I'll walk through one computational design campaign against an SCP domain-containing protein from Bacteroidota. The binder is a 66-residue minibinder, and each substitution is tried on the best design so far. Everything here is computed, not measured: both the poses and the changes in binding come from a structure prediction model's own scoring of each variant's interface, so whether any of these designs really binds is unknown.

Target sequence: MIKGLTLSLYLLATVSLLAQDQEQEVFALLNAVRTDPQKFSDTYVLPYIKENGLEKNRYAKSLLQDLKQTKPMGALQVADALTKVARYHAKDMGTTGSIGHESTDGTPFHIRVRTQSKAQGMIAENCAYGQTSALDFVMQLLIDDGIESLGHRKNILEPKYQWIGIAIEPHKTYRTNCVMDFAERF

Starting design: MRVRTNDGIYRVTYEDRKKRGDLYEYVLELEDKDRNVIALDFLTDKEKFSEVKVKVGGFKITDYLD

This is the structural model for those sequences.
């Protein structure tokens, strides 16, 4: 009886540590592209494009062009309250198999984030699905393939955001999802 | 209502205005055609939303379409 519970707690702790490492890697990559866009492009984007056969993909090419013209900006800081809000949403989507920015109870994005985190000013959210590594999540959002507005890329490269919360959780439809909540003021 | 911005066209999915002394606090949620969401919170002296000049960082509303 107790042995089964102990094993389950050990497995849950191990999974939590791996997810926390992946979230830290996502955070580091986001700040790498923000603080030195050209170095990030040379270090991560060019090799990723080559390894994934994306040389003729117009969204990958537009990322290279955008990073050449992006000035270094401030690093994001983690806000614990934003991380908790991001985790709440990632779990809500993951357990229900849903996608998007609205909670399954109908709560809009801005209500969820502002009421639970006290974030102020400009806020935005990126949601990514189905990746197994931090780099793959970040590159999915930066390349933004098939998303004409490039909204996820633009959120990452918006200088007004100073605060972030990041959560990666299982998703019953897409295996994983990553939620990033950006805020101007906290 | 829809607005034109320097980042494209967004639908206003939420608007709230509260009086704060001689100013108005606006809270907006905007959604583009690809379901990207941005929310803004700012103060202005304009009571009518169509007269508000929004500029927050690189984001700017340039026209009110509806």
């Amino acid at each position: 009886m107790i042995k089964g519970l102990t094993l389950s707690l050990y497995l849950l702790a191990t999974v939590s540590l791996l997810a926390q490492d992946q979230e830290q890697e996502v955070f580091a990559l986001l700040n790498a592209v923000r603080t030195d866009p050209q170095k990030f492009s040379d270090t991560y984007v060019l090799p990723y494009i080559k390894e994934n056969g994306l040389e003729k993909n117009r969204y990958a090419k537009s990322l290279l062009q955008d990073l050449k013209q992006t000035k270094p900006m401030g690093a994001l800081q983690v806000a614990d309250a934003l991380t908790k809000v991001a985790r709440y949403h990632a779990k809500d989507m993951g357990t229900t198999g849903s996608i998007g920015h609205e909670s399954t109870d109908g709560t809009p994005f801005h209500i969820r984030v502002r009421t639970q985190s006290k974030a102020q000013g400009m806020i935005a959210e990126n949601c990514a699905y189905g990746q197994t590594s931090a780099l793959d999540f970040v590159m999915q959002l930066l390349i933004d393939d098939g998303i004409e507005s490039l909204g996820h890329r633009k959120n990452i490269l918006e200088p007004k955001y100073q605060w972030i919360g990041i959560a990666i959780e299982p998703h019953k439809t897409y295996r994983t999802n990553c939620v990033m909540d950006f805020a101007e003021r906290f | 209502m829809r607005v034109r911005t320097n980042d494209g066209i967004y639908r206003v999915t939420y608007e709230d205005r509260k009086k704060r002394g001689d100013l108005y606090e606006y809270v907006l949620e905007l959604e583009d055609k690809d379901r990207n969401v941005i929310a803004l919170d700012f103060l202005t002296d304009k009571e009518k939303f169509s007269e508000v000049k929004v500029k927050v960082g690189g984001f700017k509303i340039t026209d009110y379409l509806d």

In the predicted starting pose, the binder lies mostly strand-side against a patch made of target helices, a strand and the loops between them. The middle is nonpolar: binder I38, L40, V56 and F59 all pack on target M122, while binder A39 pairs backbone to backbone with target I123. To one side, binder Y14 and E29 sit on the target helix carrying F109 and H110, and binder V37 touches H101 and F109. The rim is polar. Binder D7 forms a salt bridge with target K154, K33 with E148, and D41 with R114, while D32 and D34 hydrogen-bond to S149. Binder G58, in a loop, only grazes target E158.

## Trial 1: G58->S with F59->Y

With both substitutions in place, predicted binding is improved, and the pair is carried forward. G58 had little to offer target E158; S58 hydrogen-bonds to it through both its backbone and its side chain. Y59 stays on target M122, as F59 did. Binder I38 loses its packing on M122, while D34 now packs on S149 and A39 on F109. A likely reason is the added polar side chain beside a charged glutamate, though the two substitutions are not separated.

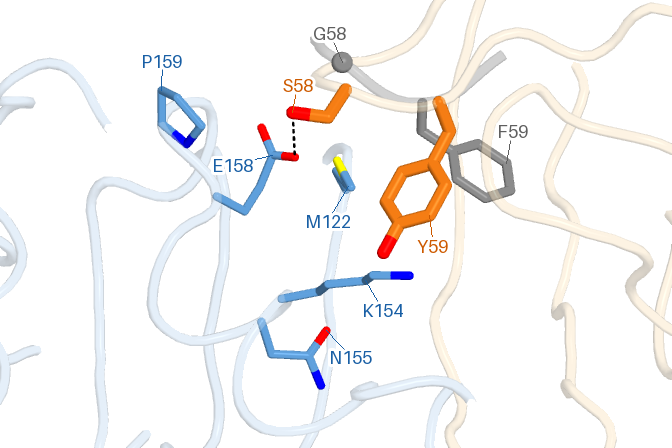
Close-up of G58->S and F59->Y near target residues M122, N155 and E158, with the old side chains in gray, the new ones in orange and the target's residues in blue. The close-ups each come from a single predicted structure, whose polar contacts are dashed; the text follows the consensus of the predictions, so the two can differ.

## Trial 2: D7->M with V56->Q

This pair leaves predicted binding about unchanged, so the running best stays as it was. At the rim, D7 loses its salt bridge with target K154, but M7 still packs on that lysine and adds a backbone hydrogen bond to it. Near the center, Q56 keeps V56's packing on target M122 and gains a hydrogen bond to E184. Gains and losses may be cancelling, but the pair alone cannot show which side does what.

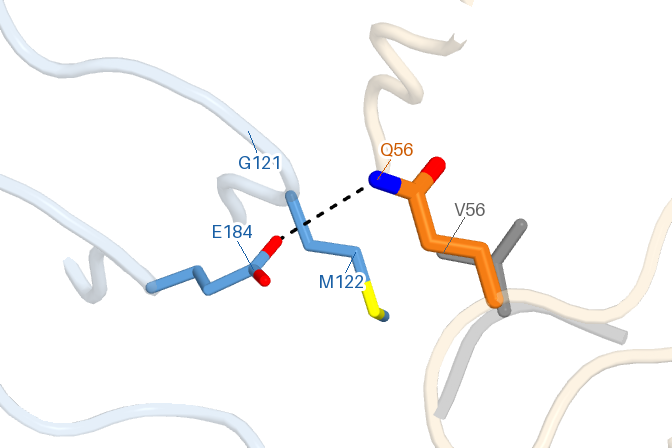
Close-up of V56->Q near target residues G121, M122 and E184.

## Trial 3: V56->Q

Taken alone, this substitution ranks worse than the running best, and V56 stays. Q56 still packs on target M122, but the hydrogen bond to E184 seen in the previous trial is absent. The probable cost is a polar amide placed against a nonpolar methionine with no partner to repay it. Set beside trial 2, this also hints that D7->M was making up for some of the loss there.

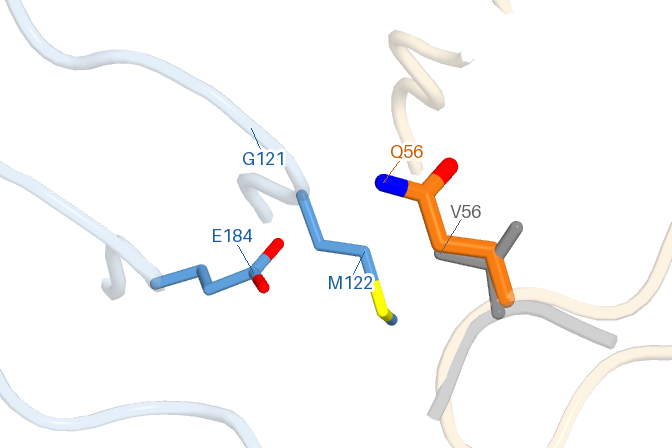
Close-up of V56->Q, tried alone, near target residues G121, M122 and E184.

## Trial 4: D32->S with D41->W

Far behind the running best: that is where the prediction puts this double substitution, and neither change is kept. Before it, binder D32 hydrogen-bonds to target S149 and D41 packs on G121. Afterward the model settles on no trustworthy placement, so there are no new contacts to interpret. Replacing an aspartate with a bulky, uncharged tryptophan near target R114 is a plausible problem, but the blame cannot be divided between the two positions.

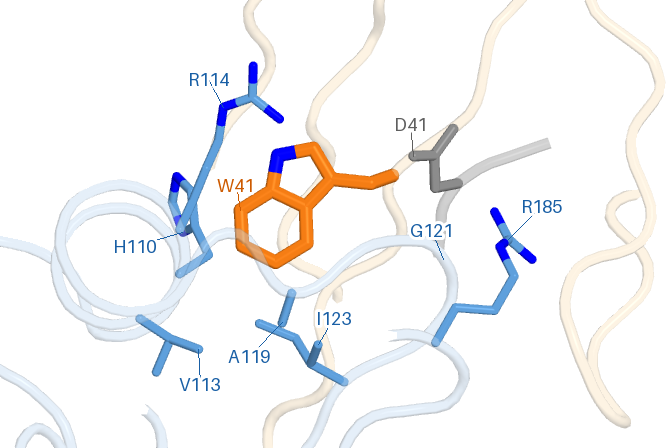
Close-up of D41->W near target residues R114, G121, I123 and R185.

## Trial 5: D7->P with D41->E

Predicted binding is about unchanged, and the running best keeps both aspartates. P7 still packs on target K154 but gives up the salt bridge. E41, one carbon longer than D41, forms salt bridges with target R114 and R185 and a side-chain hydrogen bond to the backbone of G121, while still packing on that glycine. The new charge pairs at one end may be offsetting the lost one at the other.

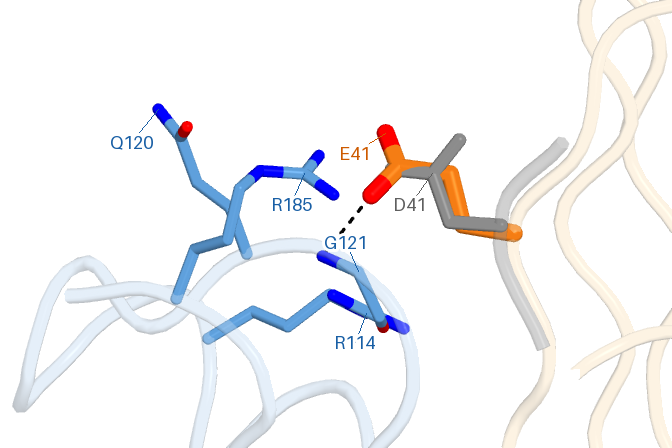
Close-up of D41->E near target residues R114, Q120, G121 and R185.

## Trial 6: V12->L with I38->L

The prediction drops sharply with these two substitutions, and neither is carried forward. The contacts do not say why. Residue 12 has no steady contact with the target before or after, and L38 packs on target A124 just as I38 did. Binder D41 even picks up a salt bridge with R114 and a hydrogen bond to the backbone of G121. Leucine and isoleucine differ in shape rather than in size or polarity, so the cause may lie within the binder, but that is a guess.

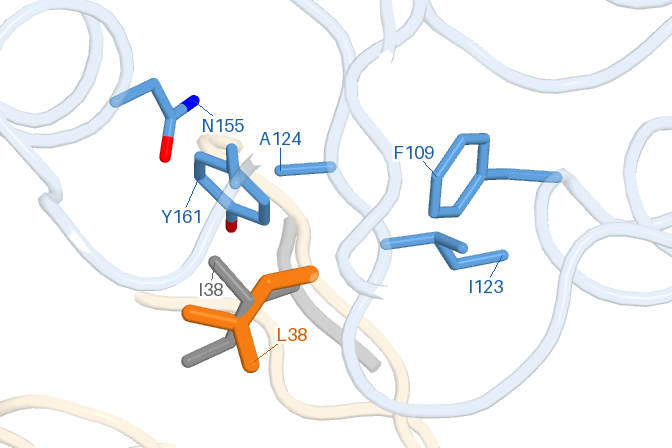
Close-up of I38->L near target residues F109, I123, A124, N155 and Y161.

## Trial 7: D7->M with D16->E

This combination comes out ahead in the prediction, and both substitutions join the running best. M7 trades D7's salt bridge with target K154 for a backbone hydrogen bond, and still packs on the lysine. Residue 16 has no steady target contact as either aspartate or glutamate. Methionine's long nonpolar side chain can lie along the carbon chain of a lysine, which may be what helps, but a contribution from E16 is not ruled out.

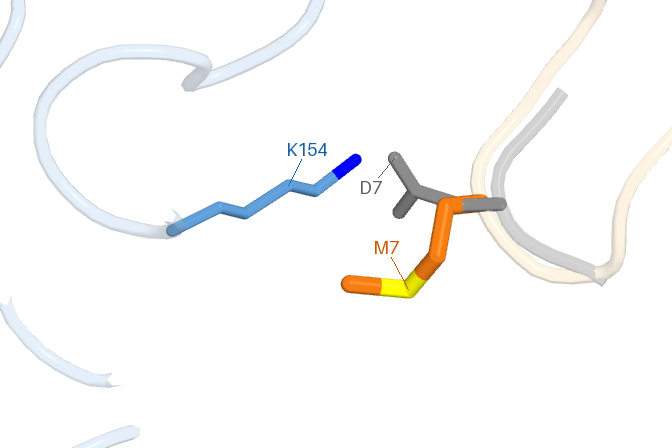
Close-up of D7->M near target residue K154.

## Trial 8: A39->N with L40->F

Here the pair ranks worse, so A39 and L40 remain. On paper N39 does more than A39: it keeps the backbone pairing with target I123, packs on H110 as well, and hydrogen-bonds to R114. F40 stays on M122, where L40 was. More contacts do not bring a better prediction here. One possible reason is the cost of setting a polar asparagine against nonpolar I123, though F40 could equally be responsible.

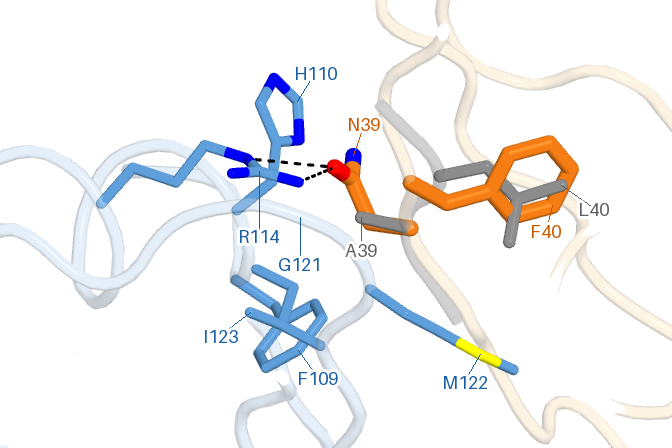
Close-up of A39->N and L40->F near target residues H110, R114, M122 and I123.

## Trial 9: I38->F with A39->W

Predicted binding is reduced, and both residues revert. F38 settles on target A124, where I38 had made only loose contacts. W39 reaches across H110, R114 and I123 while holding the backbone pairing with I123. The added contacts are real in the model yet do not pay off. Two large aromatic rings side by side may be more bulk than this stretch can take, but the trial cannot say which one matters.

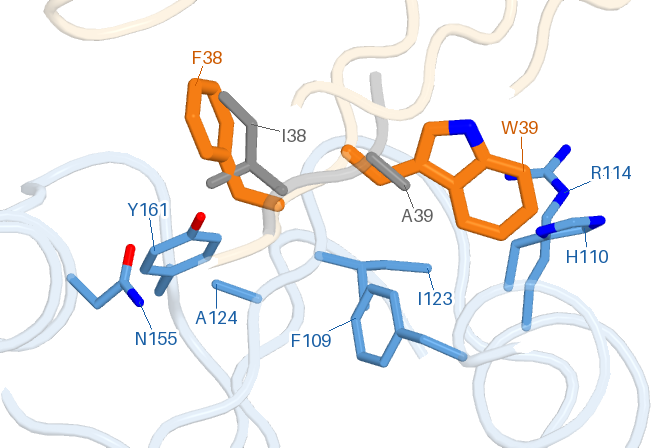
Close-up of I38->F and A39->W near target residues H110, R114, I123 and A124.

## Trial 10: A39->M

This single substitution improves predicted binding and is carried forward. A39 packs only on target I123; M39 covers F109, H110, R114 and I123, with the backbone pairing intact. Nearby, binder V27 now packs on R114, R35 makes a backbone hydrogen bond to H101, and E29 exchanges its packing on H110 for a hydrogen bond to that residue's backbone. Methionine is long, flexible and nonpolar, so it probably fills the space beside the helix without tryptophan's bulk or asparagine's polarity.

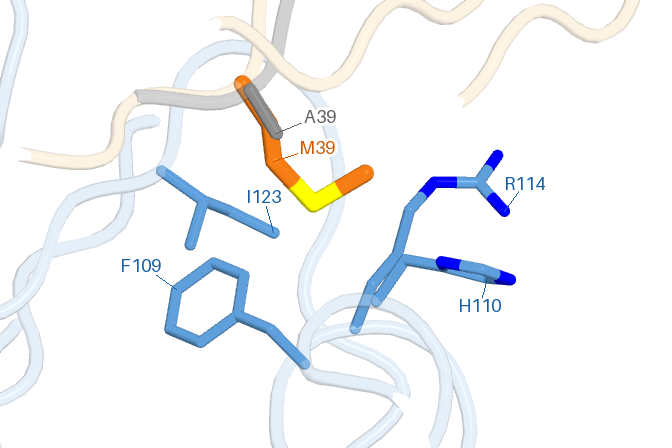
Close-up of A39->M near target residues F109, H110, R114 and I123.

## Trial 11: Y14->N with E29->A

The double substitution falls behind the running best, and Y14 and E29 stay. Y14 packs on target H110, whereas N14 only brushes it. E29 gives H110 two kinds of hydrogen bond, one to its side chain and one to its backbone; A29 can only pack there. Neighbors loosen too, with M39 leaving F109 and V56 leaving M122. Losing an aromatic ring and a charged side chain from the same histidine is a reasonable explanation, with the shares unknown.

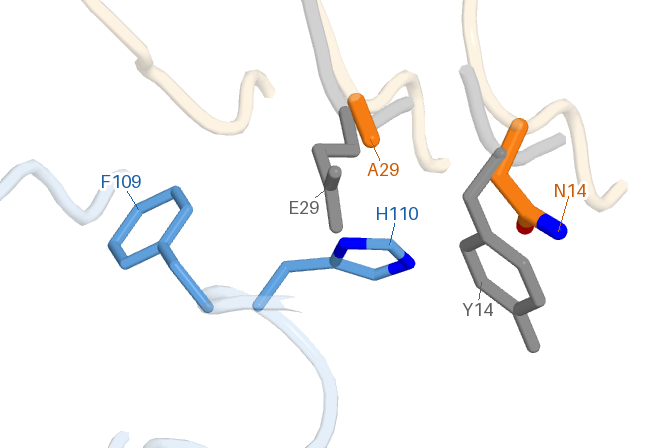
Close-up of Y14->N and E29->A near target residues F109 and H110.

## Trial 12: D34->Q with R35->N

In the prediction this pair ranks worse, so D34 and R35 are retained. The contacts hardly move. Q34 keeps D34's hydrogen bonds to target S149 and to the backbone of E148 and S149, though its packing shifts from S149 to E148. N35 keeps the backbone hydrogen bond to H101. Both substitutions remove a charge, which may matter, but the contacts themselves do not explain the result.

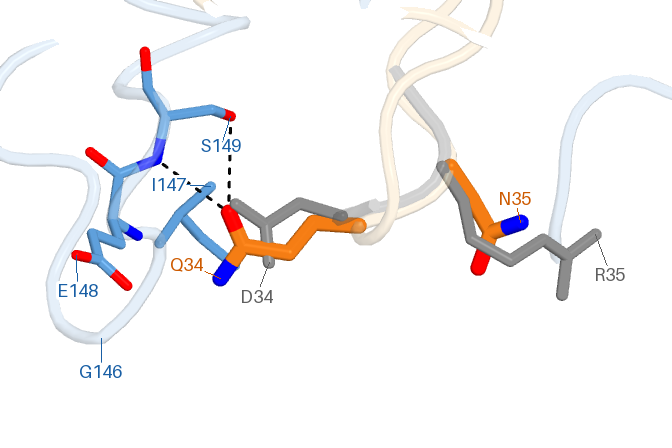
Close-up of D34->Q and R35->N near target residues G146, I147, E148 and S149.

## Trial 13: Y59->W

Swapping this one tyrosine for tryptophan leaves the design far behind the running best, and Y59 is kept. W59 still packs on target M122. Farther off, M7 loses its backbone hydrogen bond to K154 and D34 its packing on S149, while D41 gains a salt bridge with R114. The larger ring may not fit where tyrosine does, nudging the binder out of its preferred placement.

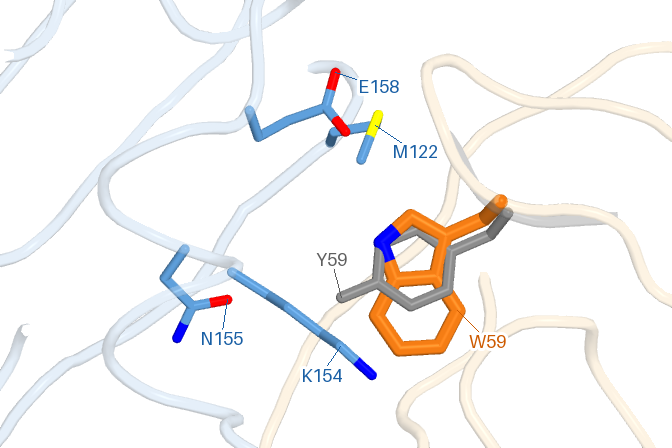
Close-up of Y59->W near target residues M122, K154, N155 and E158.

## Trial 14: L40->E with Y59->R

Predicted binding is greatly reduced, and neither substitution is kept. L40 and Y59 both pack on target M122 in the running best. With E40 and R59 the model no longer offers a pose worth reading, so the new contacts are unknown. Putting two charged side chains where two largely nonpolar ones met a methionine is a likely cause, shared in unknown proportion.

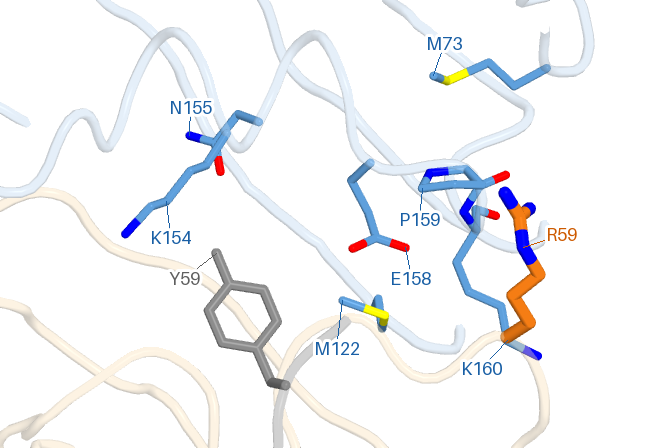
Close-up of Y59->R, laid onto the earlier design's pose, near target residues M122, N155, E158 and K160.

## Trial 15: Y14->T with Y59->H

Both tyrosines change at once, and the variant ranks far worse; the running best holds. T14 still packs on target H110, but H59 makes only slight contact with M122 and E158, where Y59 had packed firmly on M122. M39 also lets go of F109, and V27 of R114. The smaller, more polar histidine probably covers the methionine less well, although T14 may add to the damage.

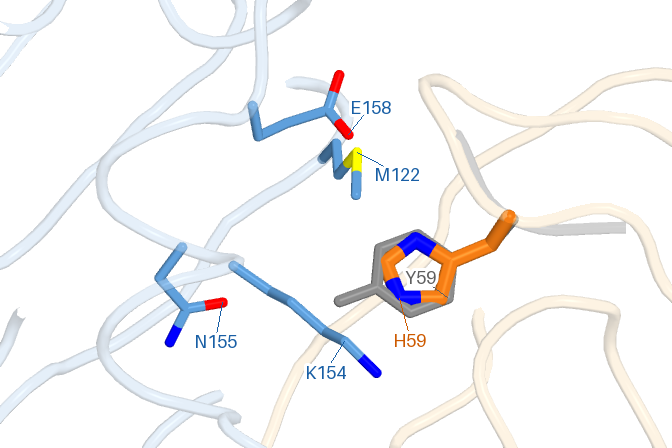
Close-up of Y59->H near target residues M122, K154, N155 and E158.

## Trial 16: Y14->F with I38->Y

This pair, too, comes out far behind in the prediction, and Y14 and I38 stay in place. F14 packs on target H110 as Y14 did, and Y38 makes only loose contacts, much like I38. M7 loses its backbone hydrogen bond to K154. Y38 brings extra bulk and F14 lacks tyrosine's hydroxyl, but the contacts do not show which of these, if either, accounts for so large a drop.

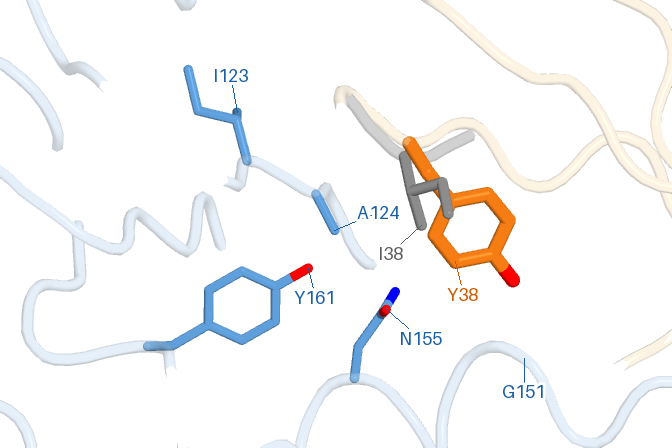
Close-up of I38->Y near target residues I123, A124, G151, N155 and Y161.

## The final design

The overall best is the running best set in trial 10. It carries D7->M, D16->E, A39->M, G58->S and F59->Y, and its predicted binding is far better than the starting design's.

Final design: MRVRTNMGIYRVTYEERKKRGDLYEYVLELEDKDRNVIMLDFLTDKEKFSEVKVKVGSYKITDYLD

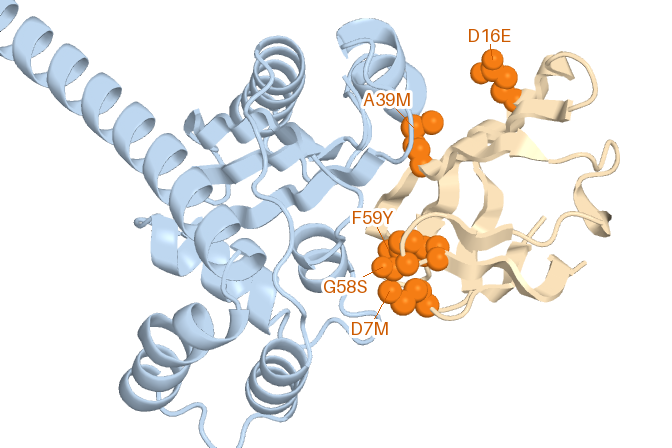
The whole final complex, with the target in pale blue, the binder in pale orange and the side chains that differ from the start shown as orange spheres.

## What this target wants from a binder

The predictions favor a nonpolar center with polar contacts around it. Target M122 wants nonpolar or aromatic cover from binder L40, V56 and Y59. Glutamine at 56 ranks worse alone, and tryptophan at 59 far worse alone, so bulk is no substitute for fit. Histidine and arginine at 59 also fall far behind, but each came with a second substitution.

Position 39, beside target F109, H110, R114 and I123, offers the clearest lesson: methionine wins by itself. Asparagine and tryptophan there ranked worse, each alongside a change at a neighboring position. A long, flexible, nonpolar side chain that keeps the backbone pairing with I123 is the one to choose.

Around the edge, the predictions favor keeping Y14 and E29 on target H110, and D32 and D34 near S149, though these were only tested in pairs. Methionine at 7 looks useful against K154, and serine at 58 suits E158, but each arrived with a partner. Position 41 tolerates glutamate in place of aspartate, at least alongside P7, and both acids suit the nearby arginines; tryptophan there was part of a variant that lost its pose. I38 is best left alone, since leucine, phenylalanine and tyrosine all appeared in pairs that ranked worse. Above all, avoid judging a substitution by the number of contacts it adds: several variants here kept or gained contacts and still fell behind.